Researcher: This site on a DUF306 domain-containing protein from Alphaproteobacteria is mostly loops, with aspartates and arginines set among hydrophobic side chains. A binder has to cover the greasy parts without leaving the charges unpartnered.

The target sequence is: MKHRVLAAISLGVFTLAGSAWADEDDWSGLYKGLDILDGSIDYLSISRTDAETYELRIIPSVISLCQTGRGWIVADGVLNDEGNMLRQNGRVFCEGEQPNDVPDRVLSREKETGIIRYGATDDKRPLVYHKVSSD

The starting nanobody is: EVQLVESGGGLVQPGGSLRLSCTTSTSNFIPKIMGWYRQAPGKQRELVASITILGSAEYADSMKGRFTISRDNARNTVFLEMNNLTTEDTAVYYCNAATYDPGGNIVDYWGQGTQVTVSS

Predicted starting complex, target first:
């Protein structure tokens, strides 16, 4: 394989502050989960917007909140002191319908695996999302 | 406030057929799963058939070949076509729907039930 040019790396490496937060605390990424009711695949996209704030997109293959089954959810994410994320200000966008608000939700993430648990209920296993490998 | 309304039950002779239907009357949800359960006197409620929003159907072993489940997602209606009925099919038949609420919790809804009686 051809070698990497040193000049392409030099500016990116200069940010060796190495203290504010670790990569393992960054929730950013694409995640996928299995819908346990119908077997379809749901995607969860998380993008950092500031030090402790994120934008979340939930993109189900089929979404029962929408009359056509087609739609997505957009929300804010804010890390709390316990290291969990509060998903807030969520709205569901349905094809052919006006957007609607959805309730706030708490998400947890395993630092070693990147597994996100979503939809935790007292009597049900939480919906889980696994980080998608990208090369 | 999702309500399930069953229809199509009644009295039929052995060997006969019935078609049950169930509609959600007050919801804009499309349930992830709809289906039929039944309960005969003195027995536990048992699955008859279920069908996902994607059209994948499951049947209890004893119903295979005699019963057919289908759904119309545009009208939030599920159907059960029951053929070659026997007295052992006598029961109250309940419509069921399972889905996620807007908060992402799994919720179940049940109809009031419709009586099917197979008698000569």
């Amino acid at each position: 394989m051809k070698h990497r040019v040193l000049a392409a790396i030099s500016l990116g490496v200069f940010t060796l502050a190495g203290s504010a937060w670790a990569d393992e605390d960054d929730w950013s990424g694409l995640y996928k989960g299995l819908d346990i009711l119908d077997g379809s695949i749901d995607y969860l996209s998380i993008s950092r917007t500031d030090a402790e704030t994120y934008e979340l997109r939930i993109i189900p293959s089929v979404i029962s909140l929408c009359q056509t089954g087609r739609g997505w959810i957009v929300a804010d994410g804010v890390l709390n002191d316990e290291g969990n994320m509060l998903r807030q200000n969520g709205r569901v966008f349905c094809e052919g319908e006006q957007p609607n608000d959805v309730p706030d939700r708490v998400l947890s993430r395993e630092k070693e695996t990147g597994i996100i648990r979503y939809g935790a209920t007292d009597d049900k296993r939480p919906l889980v999302y696994h980080k998608v490998s990208s090369d | 406030e999702v309500q399930l309304v069953e229809s199509g039950g009644g009295l039929v002779q052995p060997g006969g057929s019935l078609r049950l239907s169930c509609t959600t009357s007050t919801s804009n949800f499309i349930p992830k799963i709809m289906g039929w359960y039944r309960q005969a006197p003195g027995k536990q409620r048992e699955l008859v058939a279920s069908i996902t929003i994607l059209g994948s159907a499951e049947y209890a072993d004893s119903m295979k070949g005699r019963f057919t489940i289908s759904r119309d997602n545009a009208r939030n209606t599920v159907f059960l076509e029951m053929n070659n009925l026997t007295t052992e099919d006598t029961a109250v038949y309940y419509c069921n729907a399972a889905t996620y609420d807007p908060g992402g919790n799994i919720v179940d809804y049940w109809g009031q039930g419709t009586q099917v009686t197979v008698s000569s």

Modeller: Every structure and verdict here reflects a prediction model's view of the interface, not a laboratory result.

Researcher: The first candidate has G104V and I106Y in CDR3. G104 grazes target R105 and G119, while I106 rests against target I36, L37 and K124. Do these mutations disrupt association?

Modeller: Yes, predicted association is weaker, so the starting design stays. V104 meets target L65 and hydrogen-bonds through its backbone to R105, but Y106 finds no lasting contact. The binder shifts, and its Y100 loses target D35. The added bulk may fit poorly, though neither mutation is isolated.

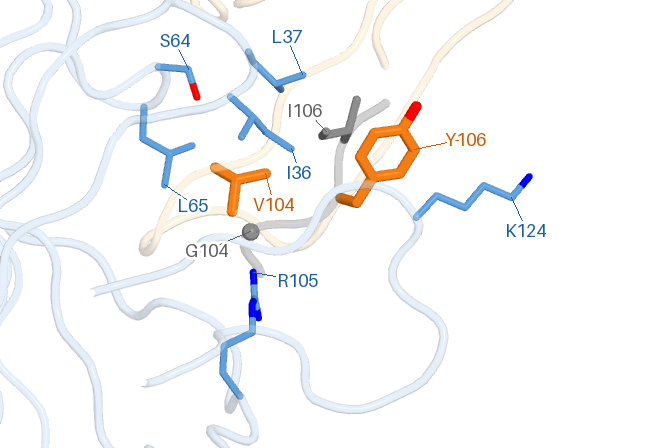
G104V and I106Y near target I36, L37, L65 and R105, with old side chains gray, new ones orange and target residues blue. Dashes in these pictures mark polar contacts in a single prediction; a bond that most other predictions lack is treated as absent in the text.

Researcher: In CDR3, Y100 lies against target D35 and L37, hydrogen-bonding to D35, and P102 touches target L65. Would Y100M with P102Y make a stronger or weaker candidate?

Modeller: Far weaker, the prediction suggests. No reliable placement emerges, so contacts cannot show which mutation is responsible.

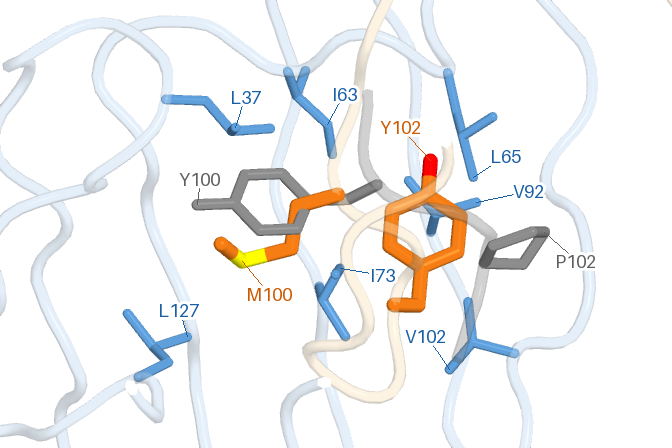
Y100M and P102Y with target residues including L37, L65, V102 and L127.

Researcher: The binder's D101, also in CDR3, only brushes target L65. Is D101Y better, worse or the same?

Modeller: Worse, as modelled. Y101 lies against target L65 and P103, and binder P102 gains target I73 and R87. These added contacts do not explain the decline.

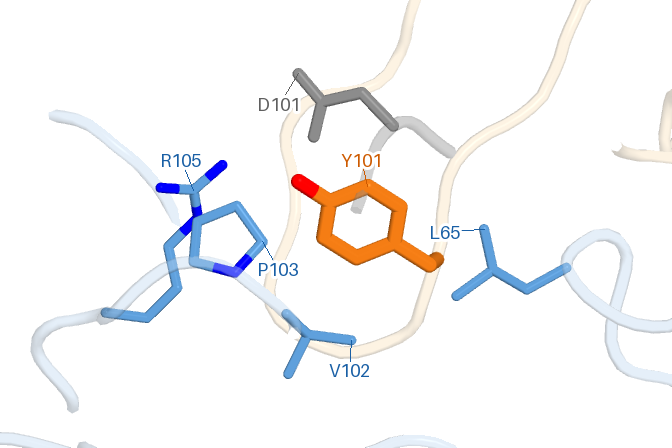
D101Y near target L65, V102, P103 and R105, with the old binder laid onto the new pose.

Researcher: I33 in CDR1 touches target L37, as does Y100, which also bonds to target D35. Does I33F with Y100T bind less well than the starting design?

Modeller: Yes, it is predicted to bind far less well, with no dependable pose. Both mutations may disturb the fit around target L37, but their effects cannot be separated.

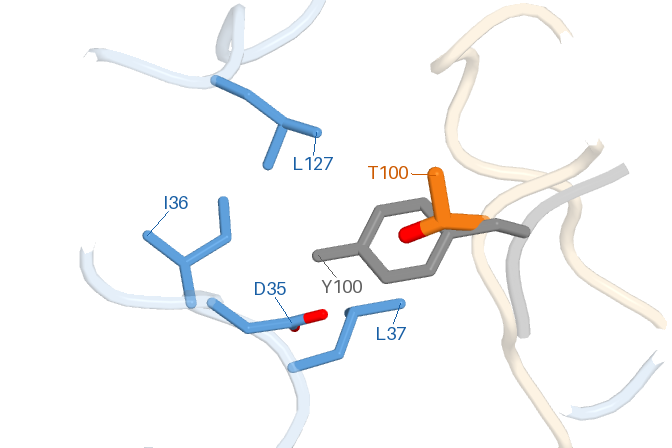
Y100T beside target D35, I36, L37 and L127.

Researcher: In CDR3, N105 hydrogen-bonds to target R105 and touches T121, while I106 covers target I36, L37 and K124. Does N105D with I106S disrupt association?

Modeller: No, predicted association improves, and both mutations carry forward. D105 forms a salt bridge with target R105 and bonds to the backbone of A120, although it sits near the like-charged D123. S106 hydrogen-bonds to target D123 and R125. Binder Y100 trades its hydrogen bond to target D35 for one to the R125 backbone. These polar partners probably suit this charged patch, but the credit belongs to the pair.

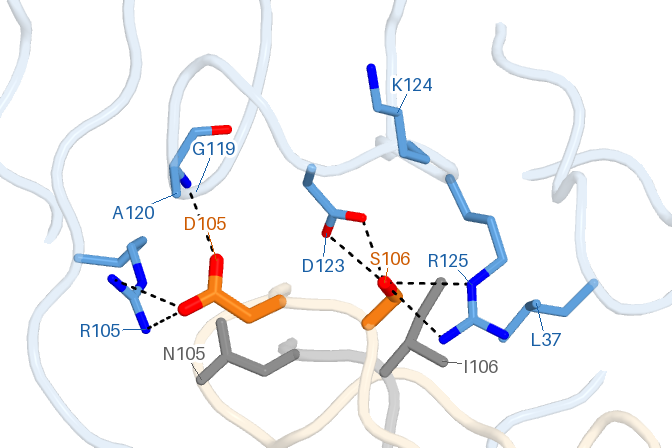
N105D and I106S among target R105, A120, D123 and R125.

Researcher: In that design, N28 in CDR1 skims target S64 and L65, and G104 skims target Y118 and L127. Would N28D with G104Y be stronger or weaker?

Modeller: Much weaker in the prediction, which cannot place the binder with confidence. Tyrosine may crowd a turn that glycine accommodates, but the new charge at 28 could also matter.

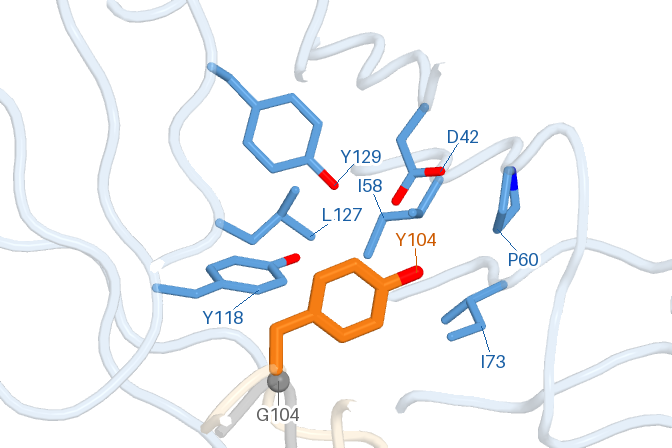
G104Y with target residues including I58, Y118, L127 and Y129.

Researcher: T52 in CDR2 sits against target D38. P102 now touches target L65, V102 and P103, with a backbone hydrogen bond to R87. How does T52I with P102I compare with the best design so far?

Modeller: Its predicted binding is far worse. There is no trustworthy pose, and this pair alone cannot tell us where the cost lies.

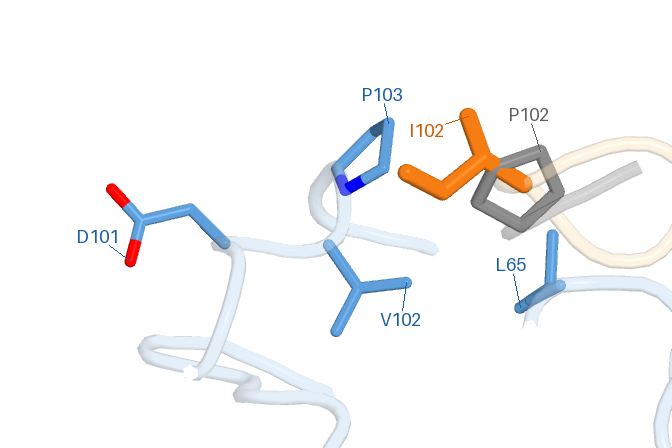
P102I beside target L65, D101, V102 and P103.

Researcher: D108 in CDR3 makes a salt bridge with target R125. Does D108V bind less well?

Modeller: Yes, much less well by the computation, and no convincing arrangement appears. Valine cannot pair with arginine's charge, so the lost salt bridge is a likely cause.

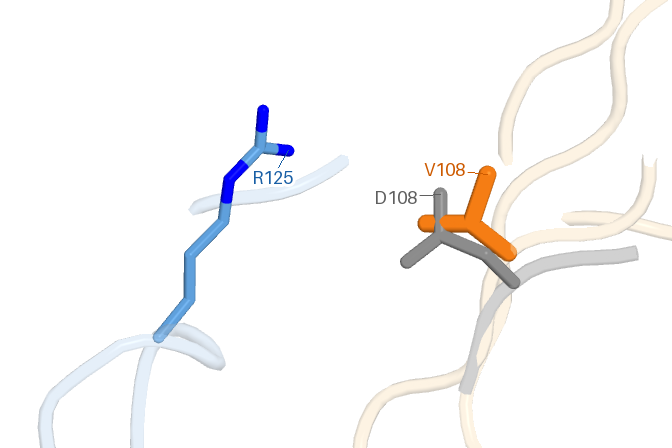
D108V next to target R125.

Researcher: Does P102I alone, replacing the proline against target L65, V102 and P103, disrupt association?

Modeller: No, predicted association is about the same, and proline stays. Isoleucine keeps those packing partners, though not the backbone bond to target R87. That tolerance suggests the earlier loss came from T52I, alone or in combination.

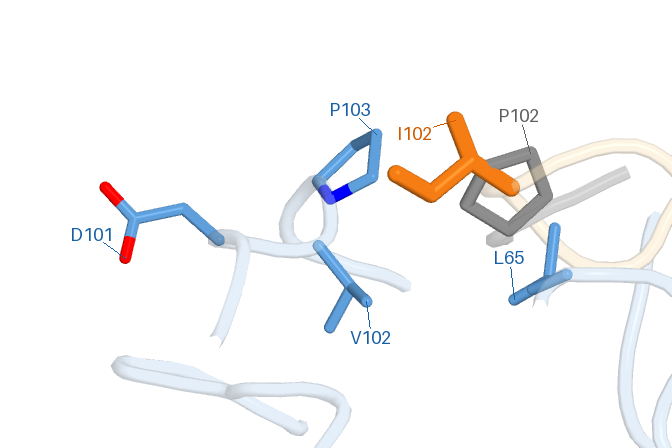
P102I on its own, near target L65, V102 and P103.

Researcher: Y100 now lies against target D35, L37 and L127 and bonds to the R125 backbone. Would Y100N be a stronger or weaker candidate?

Modeller: Far weaker, as modelled. N100 hydrogen-bonds to target D35 and touches L37 and R125, but loses L127. The binder shifts: its D101 gains target I63 and S64, while its P102 leaves target L65 and V102. Tyrosine's broad ring probably seats the loop in a way a small amide cannot.

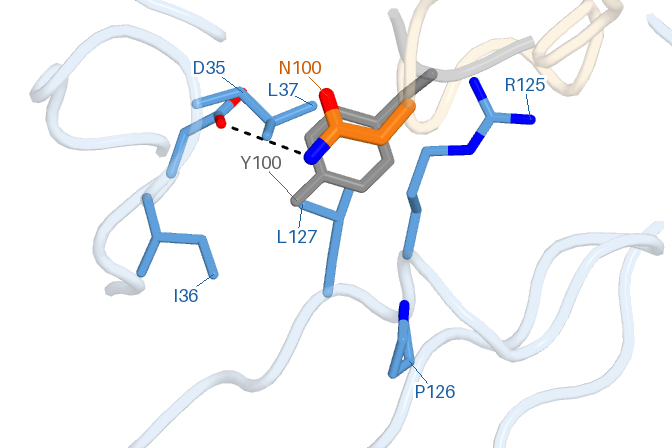
Y100N among target D35, L37, R125 and L127.

Researcher: Is D108Y, replacing the aspartate paired with target R125, better, worse or the same?

Modeller: Far worse in the prediction, with no reliable placement. Tyrosine can hydrogen-bond but, like valine, is uncharged, which suggests the negative charge matters here.

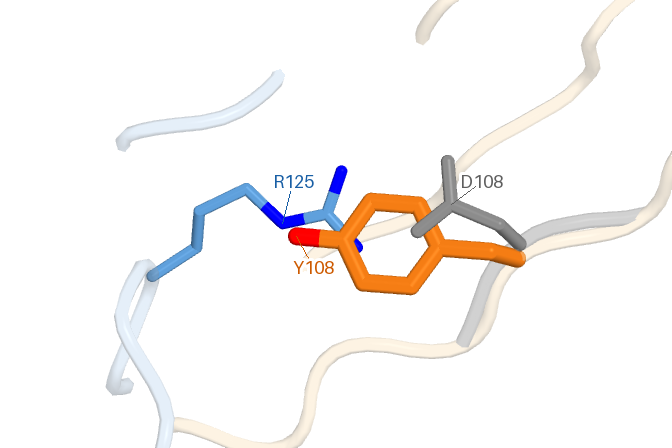
D108Y near target R125, with the variant laid onto the earlier design's pose.

Researcher: N28 lightly touches target S64 and L65, and Y100 contacts target D35, L37, R125 and L127. Does N28F with Y100M bind less well than the best design so far?

Modeller: Yes, it is expected to bind far less well, and its pose is uncertain. That fits a need for the tyrosine, although N28F may contribute.

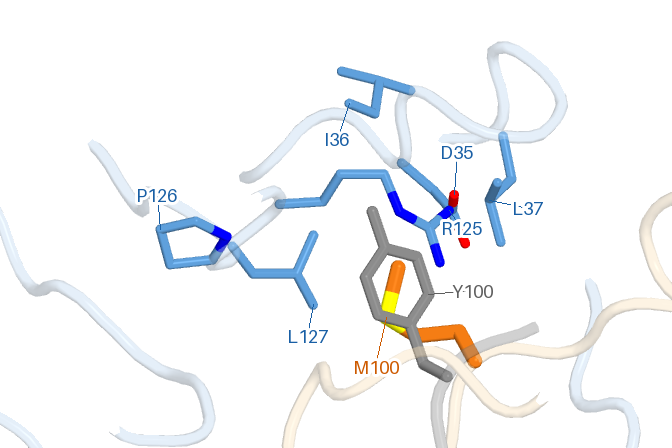
Y100M with target D35, L37, R125 and L127.

Researcher: In CDR3, S106 hydrogen-bonds to target D123 and R125, and V107 just reaches R125. Does S106K with V107E disrupt association?

Modeller: Yes, predicted association is severely disrupted, leaving no credible pose. A long lysine may be unable to reproduce serine's close hydrogen bonds, but the glutamate's share is unknown.

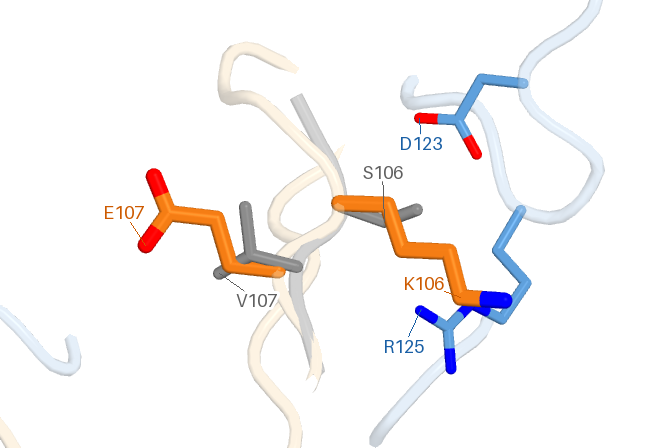
S106K and V107E near target D123 and R125, with the variant laid onto the earlier design's pose.

Researcher: In CDR1, I30 bonds backbone to backbone with target S64. K32 forms salt bridges with target D35 and D38, lies along L37 and bonds to the V62 backbone. Would I30F with K32N be stronger or weaker?

Modeller: Much weaker, the model suggests, with no settled binding mode. Asparagine lacks the reach and charge to pair with those aspartates, a plausible cause, though I30F is not ruled out.

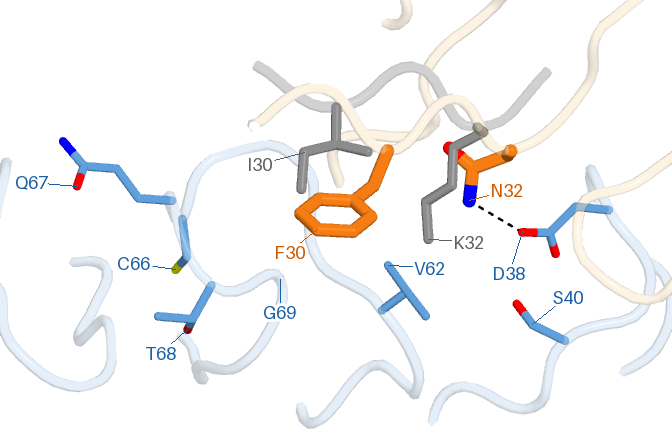
I30F and K32N near target D38, V62, Q67 and G69.

Researcher: What about S106D alone, at the serine bonded to target D123 and R125: better, worse or the same?

Modeller: Far worse, as computed, and the binder cannot be placed reliably. Despite the nearby arginine, another carboxylate is probably repelled by target D123 and the binder's own D105.

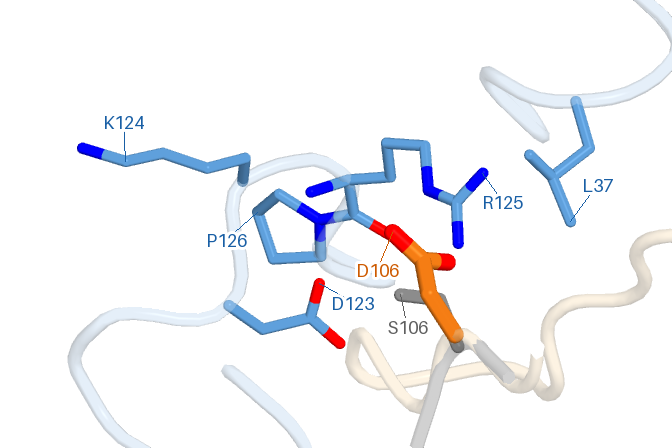
S106D near target D123, K124 and R125, with the variant laid onto the earlier design's pose.

Researcher: I53 in CDR2 rests on target D38 and V62. Does I53K bind less well?

Modeller: Yes, predicted binding is weaker. Lysine keeps target V62 but loses D38, forming no salt bridge with it. This spot may prefer a compact hydrophobic group to a long charged one.

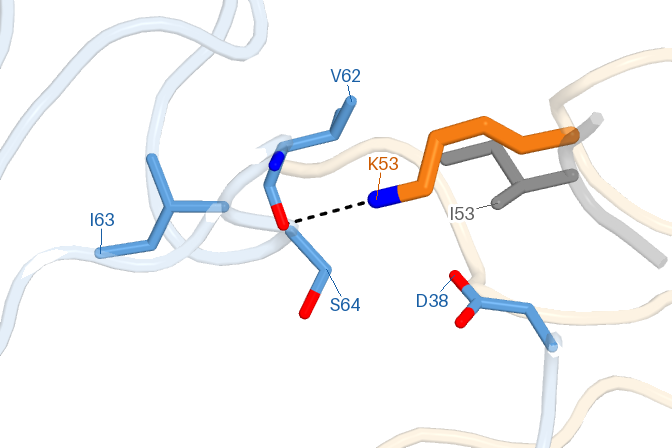
I53K beside target D38, V62, I63 and S64.

Researcher: Does I53V, replacing that same isoleucine against target D38 and V62, disrupt association?

Modeller: No, association is predicted to improve, and V53 joins D105 and S106 in the best design so far. Valine keeps the same partners, so the contacts do not explain the gain. Its smaller branched side chain may simply fit more easily.

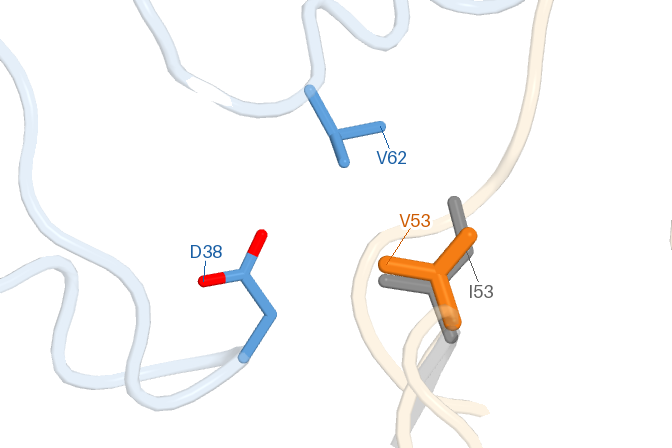
I53V against target D38 and V62.

Researcher: In CDR1, S27 grazes target Q67, and P31 has no consistent contact. Would S27N with P31I be a stronger or weaker candidate?

Modeller: Stronger, by the prediction, and both mutations are kept. N27 still only grazes target Q67, I31 has no regular partner, and binder T99 loses its hydrogen bond to target S64. Contacts offer no explanation, though a change in loop shape or flexibility is possible.

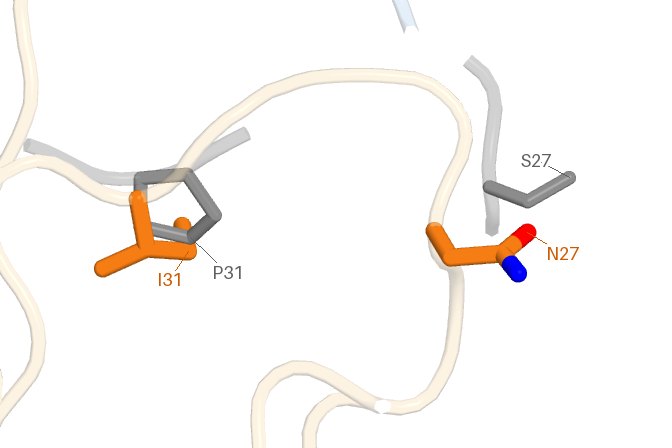
S27N and P31I, with no target residue close enough to be drawn.

Researcher: Which design is best overall?

Modeller: The one carrying S27N, P31I, I53V, N105D and I106S. It is predicted to bind far better than the start, with a confidently modelled interface.

Its sequence is: EVQLVESGGGLVQPGGSLRLSCTTSTNNFIIKIMGWYRQAPGKQRELVASITVLGSAEYADSMKGRFTISRDNARNTVFLEMNNLTTEDTAVYYCNAATYDPGGDSVDYWGQGTQVTVSS

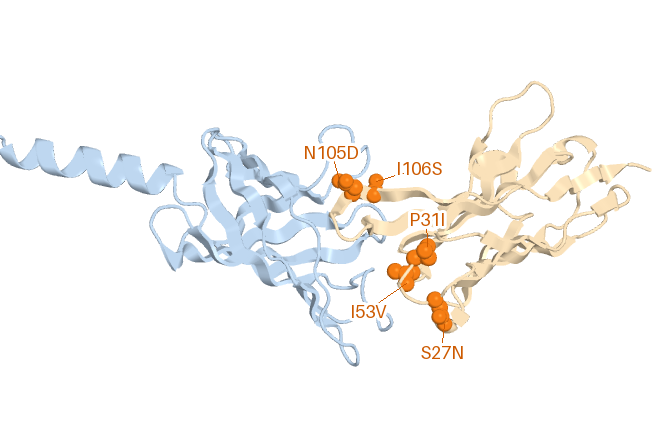
The whole final complex, with the target pale blue, the binder pale orange and side chains that differ from the start as orange spheres.

Researcher: What does this target want from a binder?

Modeller: The predictions favor matched charges around hydrophobic packing. In CDR1, that means lysine at 32 for target D35 and D38, hydrophobic F29 and I33 against target L65 and L37, and a backbone bond from I30 to target S64. In CDR3, they favor tyrosine at 100 across target D35, L37 and L127, aspartates at 105 and 108 for target R105 and R125, and a small, neutral hydrogen-bonding residue at 106 for target D123 and R125. Binder position 102 accepts proline or isoleucine, and 53 does best with valine among the residues tried.

They argue against replacing the tyrosine at 100, removing the charge at 108, or putting an acid at 106 or lysine at 53. Keeping binder K32, T52 and G104 also looks prudent, though that evidence comes from paired mutations, as does the support for N27, I31 and D105.